# Reading a minibinder interface, one mutant at a time

Our target is a bacterial metal-sulfur cluster assembly factor: MDDAEIGTSDVRDAASTATATDTTTAPAPTTGDAPVGKEAVLEALRNVYDPELGINIVDLGLVYEVEIGADGGVDITYSLTTMGCPIGPMIEDQMRQFLAPVPGVGEVRPEMVLRPPWSPEMMSDEAKAALGIF

Our starting design is a 68-residue minibinder: SAALSARYERRRRRAYRDFVRRMERFASRREWYRLNRLAFRDLMVYIEFKRTGDAARALRELRRILAE

The two are predicted to dock like this:
Amino acid sequence: MDDAEIGTSDVRDAASTATATDTTTAPAPTTGDAPVGKEAVLEALRNVYDPELGINIVDLGLVYEVEIGADGGVDITYSLTTMGCPIGPMIEDQMRQFLAPVPGVGEVRPEMVLRPPWSPEMMSDEAKAALGIF
Amino acid sequence: SAALSARYERRRRRAYRDFVRRMERFASRREWYRLNRLAFRDLMVYIEFKRTGDAARALRELRRILAE
Repeated sequence: MDDAEIGTSDVRDAASTATATDTTTAPAPTTGDAPVGKEAVLEALRNVYDPELGINIVDLGLVYEVEIGADGGVDITYSLTTMGCPIGPMIEDQMRQFLAPVPGVGEVRPEMVLRPPWSPEMMSDEAKAALGIF
Repeated sequence: SAALSARYERRRRRAYRDFVRRMERFASRREWYRLNRLAFRDLMVYIEFKRTGDAARALRELRRILAE
């Protein structure tokens, strides 16, 4: 598959068998579960925009945490810039939409949190400049 | 005027910090959403102020926000 994702270092503790890397052929390709990096996830999430400010949710600092499991499950802790019942589900749908084609991504589990409350100080410098509030 | 702008910016930052502090302490989701809406309006007034420089209007809007 995949490529060399199989070679996680500590796994090699039991690895007498997987010394098989010298041997060659991996078994049938596995998914890229573990190899999905946070950077690939964050890049996909940059396609998701806050409809009130017109800036992507990553540059707004709305994505508080991304955790990726060995199965490719993606847990996303996020908040909103404004009241969000209708906006929250919309944002979560877009997260799923843009993450779905990312190789190795399994189930996407967004969770909106109330704490810490979002604040403009969480924005990237680029986002602050775009809004004129640097 | 520069003095009016500085006054607005100080009061706005204080108000925003207060909104956030209260949101962190509130157990009720309903009150959290109310405060979040006020904080967001405060931000929108600030963005408009940075675009226009109209501190008098910004102070009037801030007063309305704080009265809610």

Every structure and binding outcome here comes from computation, and none from measurement.

The site is mostly loops. The binder's first helix lies along the target's Arg115, Pro117, Ser119 and Pro120. Its second helix runs from the target's Leu114 and Met83, past Thr81, Thr82, Glu52 and Leu53, out to Ile133. Each mutant alters the best binder so far, which we call the baseline.

## 1. Trp32 to Phe

We begin in the second helix, where Trp32 rests on the target's Leu114 and hydrogen-bonds to its backbone. Consider changing it to Phe, which is predicted to worsen binding greatly. No reliable complex emerges, so we keep Trp. Phe is smaller and lacks the indole NH, which may matter in this background.

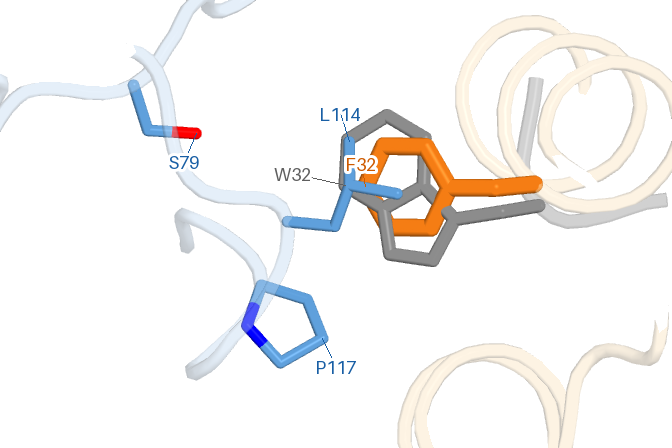
Trp32 to Phe, with the old side chain gray, the new one orange, and target residues Ser79, Leu114 and Pro117 blue. Throughout, dashed lines are the polar contacts of just the one model drawn; the discussion ignores those that don't recur across predictions.

## 2. Arg34 to Ile and Phe40 to Asp

Arg34 has no steady partner, while Phe40 sits against the target's Glu52, Leu53, Thr81 and Thr82. Predicted binding strength for this double mutant is far below the baseline's. The binder finds no convincing placement. A carboxylate on a partly nonpolar patch, beside target Glu52, seems unfavorable, but we cannot separate the changes.

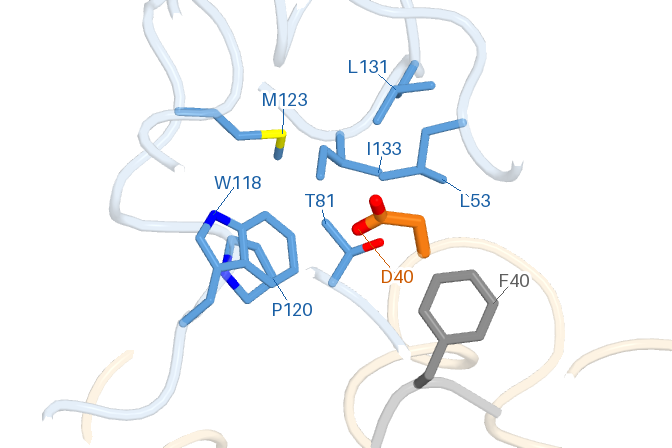
Phe40 to Asp, overlaid on the earlier pose, near target Leu53, Thr81, Trp118 and Pro120.

## 3. Tyr33 to Val

Tyr33, in the second helix, lies against the target's Met83 and Met112. As a result of the change to Val, much of the predicted affinity is lost. The binding mode becomes uncertain. Val is probably too short to reach those methionines, and its branching suits a helix poorly.

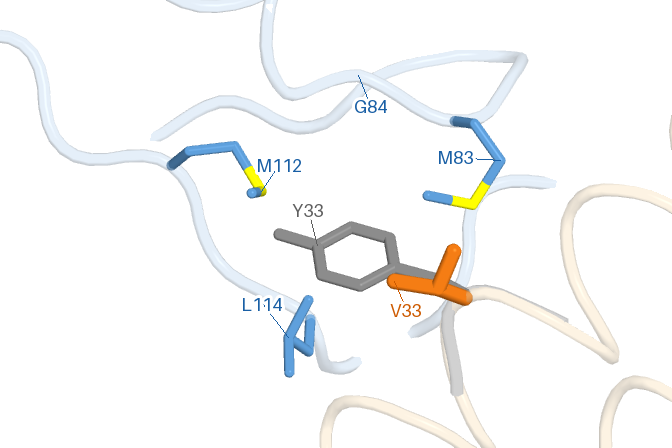
Tyr33 to Val, overlaid on the earlier pose, with target Met83, Gly84, Met112 and Leu114.

## 4. Phe26 to Ala

Phe26, in the loop between the helices, only grazes the target's Arg115. Introduced into the baseline, Ala produces a gain in predicted binding, and we carry it forward.

Ala26 makes a backbone hydrogen bond to that arginine. Elsewhere, binder Trp32 picks up target Pro117, and binder Lys50 reaches target Gly132 and Ile133. Removing a bulky, underused ring may let the loop settle closer.

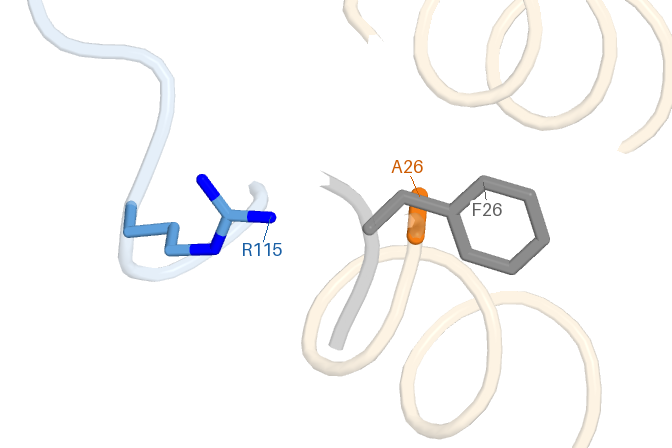
Phe26 to Ala beside target Arg115.

## 5. Ala26 to Leu and Tyr46 to Ile

Ala26 holds that backbone bond to target Arg115, and Tyr46, well along the second helix, leans on target Ile133. The computed verdict on this pair is a steep drop in affinity. With no trustworthy complex to inspect, we can only suggest that Leu crowds the loop or that Ile lacks the ring's reach.

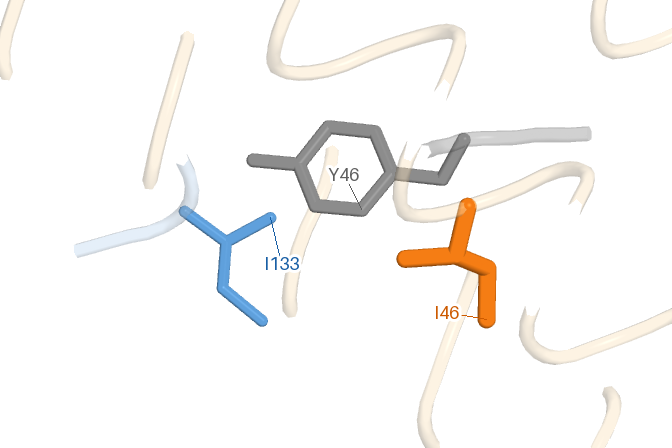
Tyr46 to Ile beside target Ile133.

## 6. Phe40 to Trp

We return to Phe40, on the target's Glu52, Leu53, Thr81 and Thr82. Consider enlarging it to Trp, which tends to worsen modelled binding, so Phe stays.

The indole trades target Glu52 for Trp118. Meanwhile, binder Trp32 and Tyr33 both lose target Met83, and Trp32 also loses target Pro117. The larger ring may shift the helix at their expense.

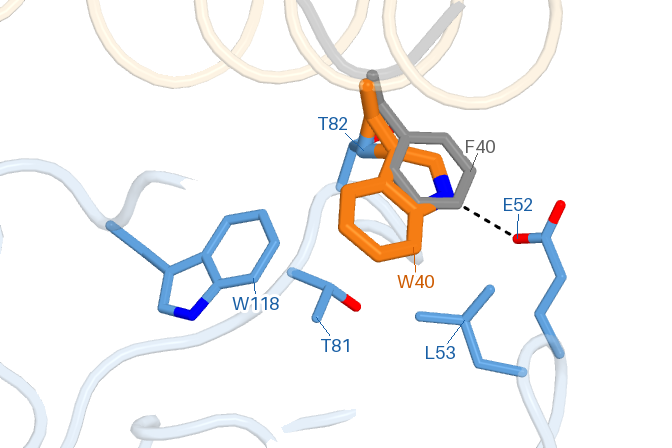
Phe40 to Trp among target Glu52, Leu53, Thr81, Thr82 and Trp118.

## 7. Glu24 to Asp and Trp32 to Phe

Glu24, in the first helix, touches target Pro117 and makes a backbone hydrogen bond to target Arg115. Trp32 covers the target's Met83, Leu114 and Pro117 and bonds to the Leu114 backbone. Predicted binding strength for this mutant is higher than for the baseline, so both changes go forward.

Asp24 keeps the old contacts and adds a salt bridge with Arg115. Phe32 keeps the packing without the hydrogen bond, and binder Asn36 gains a hydrogen bond to target Thr82, plus packing there and on Met83. Recall that Phe32 alone fares badly in the starting design. The salt bridge or the Ala26 loop may compensate, but neither explanation is isolated.

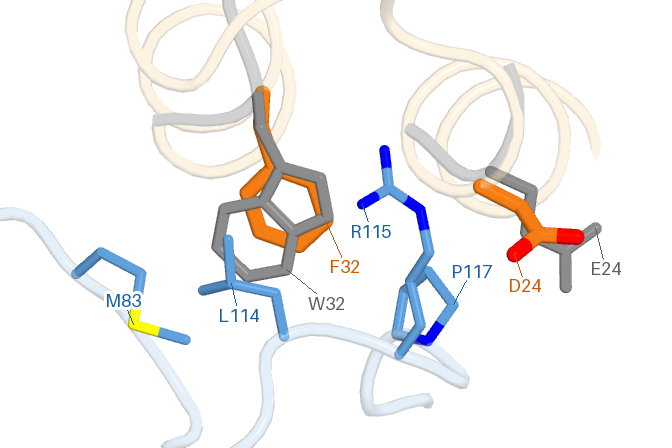
Trp32 to Phe and Glu24 to Asp, with target Met83, Leu114, Arg115 and Pro117.

## 8. Asp24 to Trp

Asp24 now engages target Arg115 through both backbone and charge, and touches target Pro117. As a result of the change to Trp, computed affinity falls sharply. No dependable arrangement is found. Trp cannot form the salt bridge, and its bulk may be hard to accommodate.

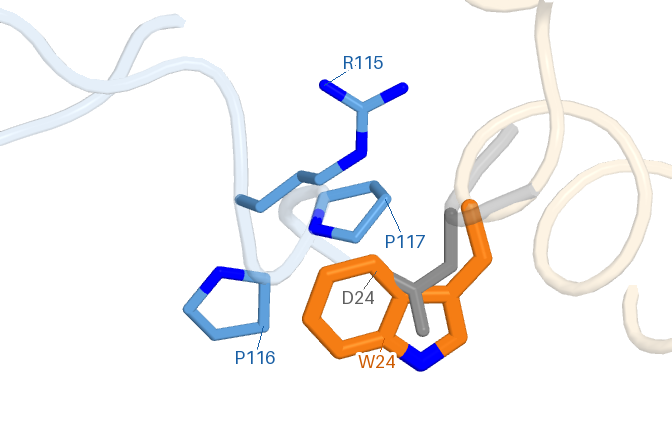
Asp24 to Trp near target Arg115, Pro116 and Pro117.

## 9. Asn36 to Phe

Asn36, in the second helix, nestles against the target's Thr82 and Met83, hydrogen-bonding to Thr82 and to the backbone of Thr81 and Met83. Introduced into the baseline, Phe produces a large loss in predicted binding. The binder has no clear placement, plausibly because a bulky nonpolar ring cannot satisfy the polar groups of this target loop.

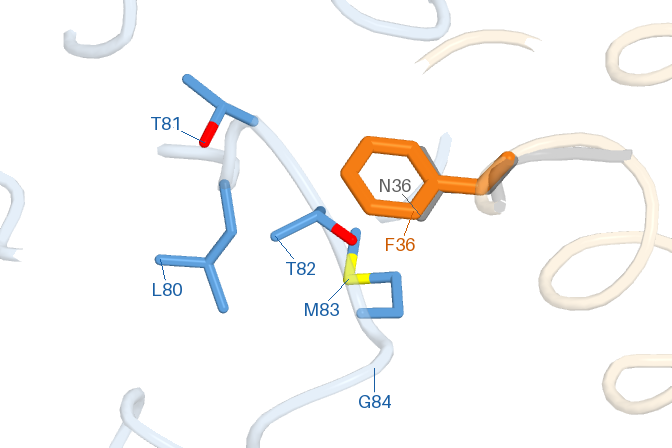
Asn36 to Phe, overlaid on the earlier pose, against target Leu80 through Gly84.

## 10. Asp24 to Glu and Phe40 to Trp

Asp24 pairs with target Arg115, and Phe40 covers the patch around target Leu53 and Thr81. For the two changes together, the prediction points strongly downward.

Glu24 keeps the backbone bond and the contact with target Pro117, but loses the salt bridge. Trp40 retains Phe's partners, while binder Asn36 loses its bond to the target's Thr81 backbone. Trp40 alone is unfavorable in an earlier baseline, and the longer acid may add to the cost.

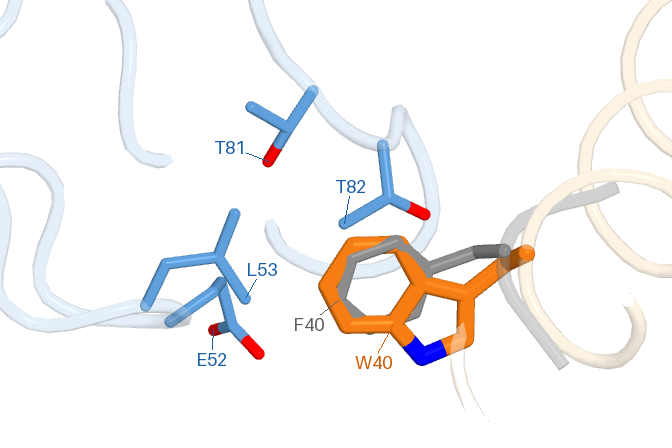
Phe40 to Trp with target Glu52, Leu53, Thr81 and Thr82.

## 11. Arg29 to Glu and Phe40 to Ile

Arg29, early in the second helix, lies on target Leu114, and Phe40 spans the target loops bearing Leu53 and Thr81. Consider this pair of changes, which is expected to weaken binding severely. The complex is left unresolved. Ile may cover the patch less well than a flat ring, though the charge reversal could also be responsible.

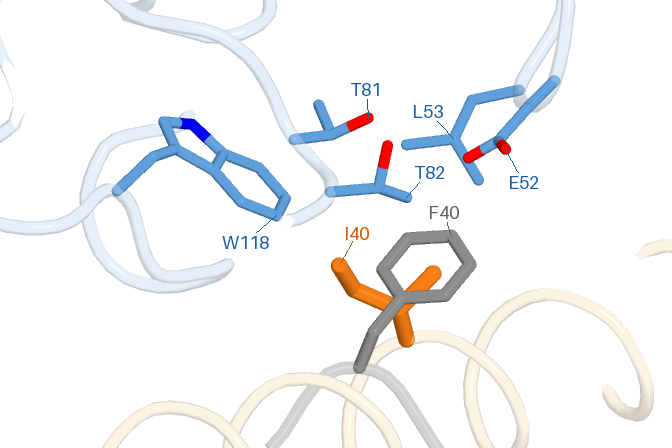
Phe40 to Ile among target Glu52, Leu53, Thr81, Thr82 and Trp118.

## 12. Asp24 to Val

Here Val replaces the acid that meets the target's Arg115 and Pro117. Modelled binding strength seems far lower than for the baseline, and no credible complex forms. Since Val is close to Asp in size, the likely costs are the missing charge and perhaps its branched shape.

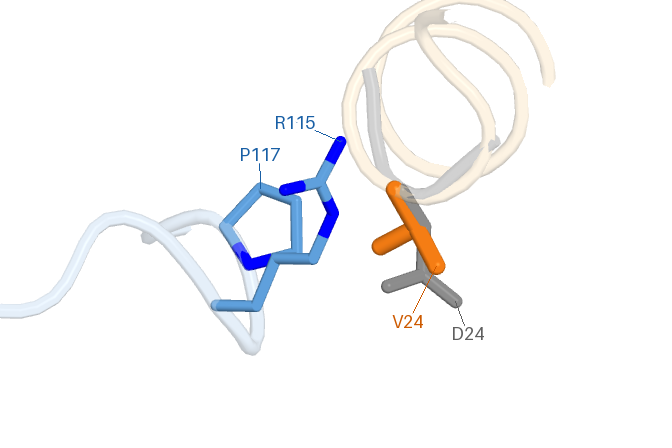
Asp24 to Val, overlaid on the earlier pose, beside target Arg115 and Pro117.

## 13. Tyr16 to Phe and Phe32 to Met

Tyr16, in the first helix, rests on the target's Ser119 and Pro120, and Phe32 on its Met83, Leu114 and Pro117. As a result of these changes, a great deal of predicted affinity is lost. The geometry is too uncertain to tell us whether the missing hydroxyl or the swap of a rigid ring for a flexible chain matters more.

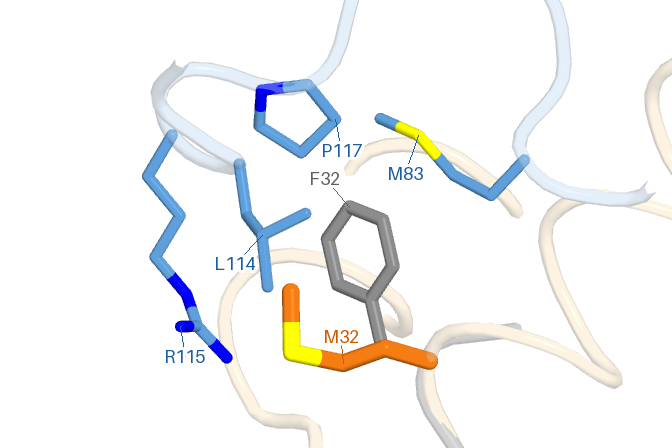
Phe32 to Met, overlaid on the earlier pose, with target Met83, Leu114, Arg115 and Pro117.

## 14. Phe40 to Ala and Tyr46 to Phe

Phe40 contacts the target's Glu52, Leu53, Thr81 and Thr82, and Tyr46 its Ile133. Introduced into the baseline, these changes produce a heavy loss in computed binding, with no well-defined complex. Cutting Phe40 down to a methyl group is the more drastic step and the likelier cause, although neither change is tested alone.

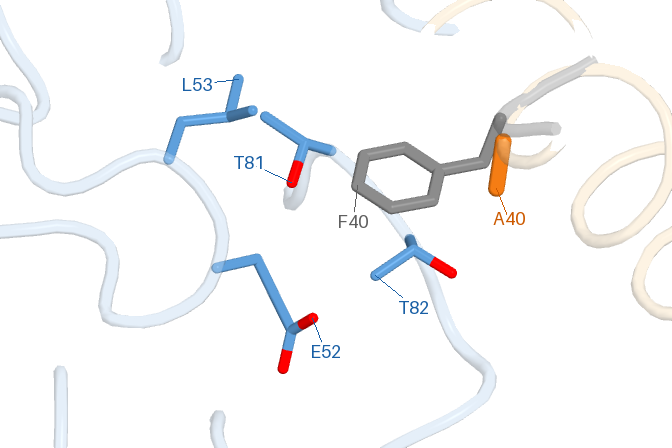
Phe40 to Ala, overlaid on the earlier pose, with target Glu52, Leu53, Thr81 and Thr82.

## 15. Arg12 to Tyr

Arg12 sits in the first helix and makes no lasting contact with the target. With Tyr in its place, the computed verdict is a large rise in affinity, and this becomes our baseline.

Tyr12 only brushes target Pro120, so the contacts do not explain the size of the gain. One possibility is less charge repulsion within this arginine-rich helix.

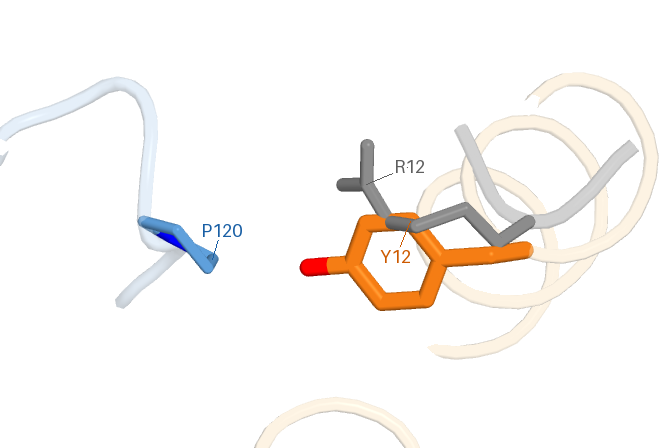
Arg12 to Tyr near target Pro120.

## 16. Tyr46 to Trp

Tyr46 still leans on target Ile133. Consider changing it to Trp, which tends to worsen predicted binding, so we keep Tyr.

Trp46 holds on to Ile133, but binder Lys50 loses it, and target Leu53 passes from binder Phe40 to binder Leu43. The larger ring seems to disturb the packing around it.

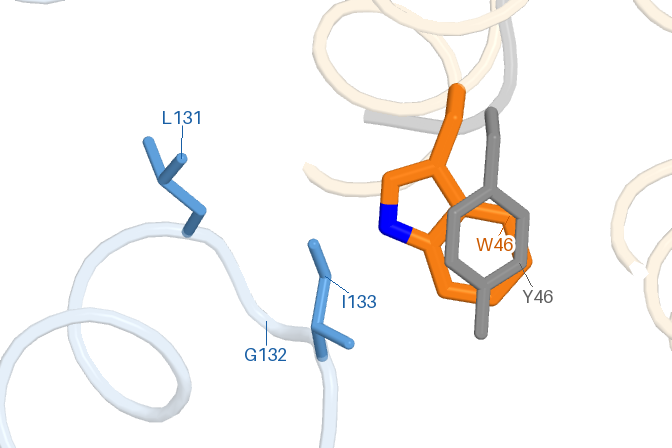
Tyr46 to Trp beside target Leu131, Gly132 and Ile133.

## 17. Asn36 to Glu

Asn36 hydrogen-bonds to the target's Thr82 and to its backbone at Thr81 and Met83. Predicted binding strength for the Glu mutant is lower than for the baseline, so Asn stays.

Glu36 still touches Thr82 and bonds to the Met83 backbone, but the other hydrogen bonds disappear. A longer side chain without an amide donor probably matches this loop less well.

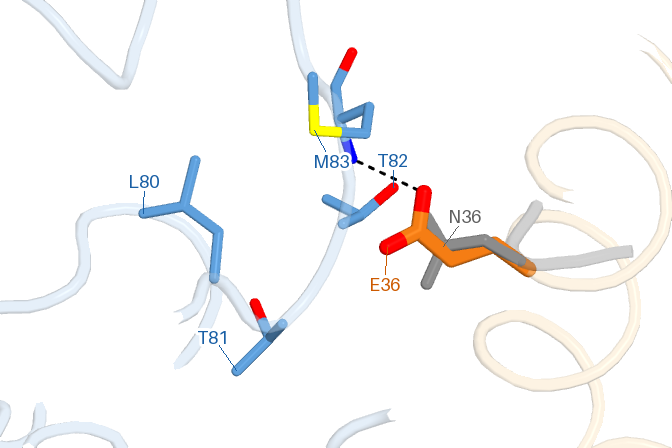
Asn36 to Glu against target Leu80, Thr81, Thr82 and Met83.

## What this target wants from a binder

Our best design is mutant 15, which carries Arg12 to Tyr, Glu24 to Asp, Phe26 to Ala and Trp32 to Phe: SAALSARYERRYRRAYRDFVRRMDRAASRREFYRLNRLAFRDLMVYIEFKRTGDAARALRELRRILAE

It is predicted to bind far better than the start, and its interface is modelled with confidence.

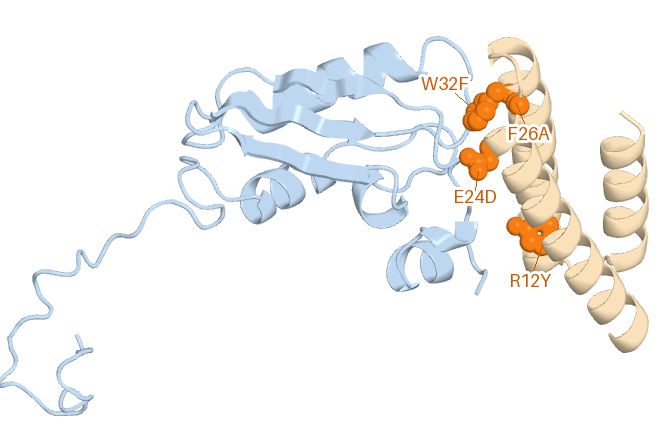
The whole final complex, with the target pale blue, the binder pale orange, and side chains that differ from the start as orange spheres.

At the center of the interface, the predictions favor a short amide and a medium-sized ring: Asn36 to hydrogen-bond along target Thr81 to Met83, and Phe40 to cover target Glu52, Leu53, Thr81 and Thr82. Facing target Arg115, they favor a short acid, Asp24, and a small loop residue, Ala26.

Around these, they favor aromatic packing, with Phe32 and Tyr33 over target Met83, Tyr16 on target Pro120, and Tyr46 on target Ile133. Phe32 is supported only alongside Asp24 and Ala26, and Tyr12 is strongly favored despite its marginal contact.

The predictions argue against losing the acid at binder position 24, replacing the amide at 36, shrinking the ring at 33 or probably 40, and enlarging 40 or 46 to Trp. At these positions, they favor side chains whose size and polarity match the target loop they face.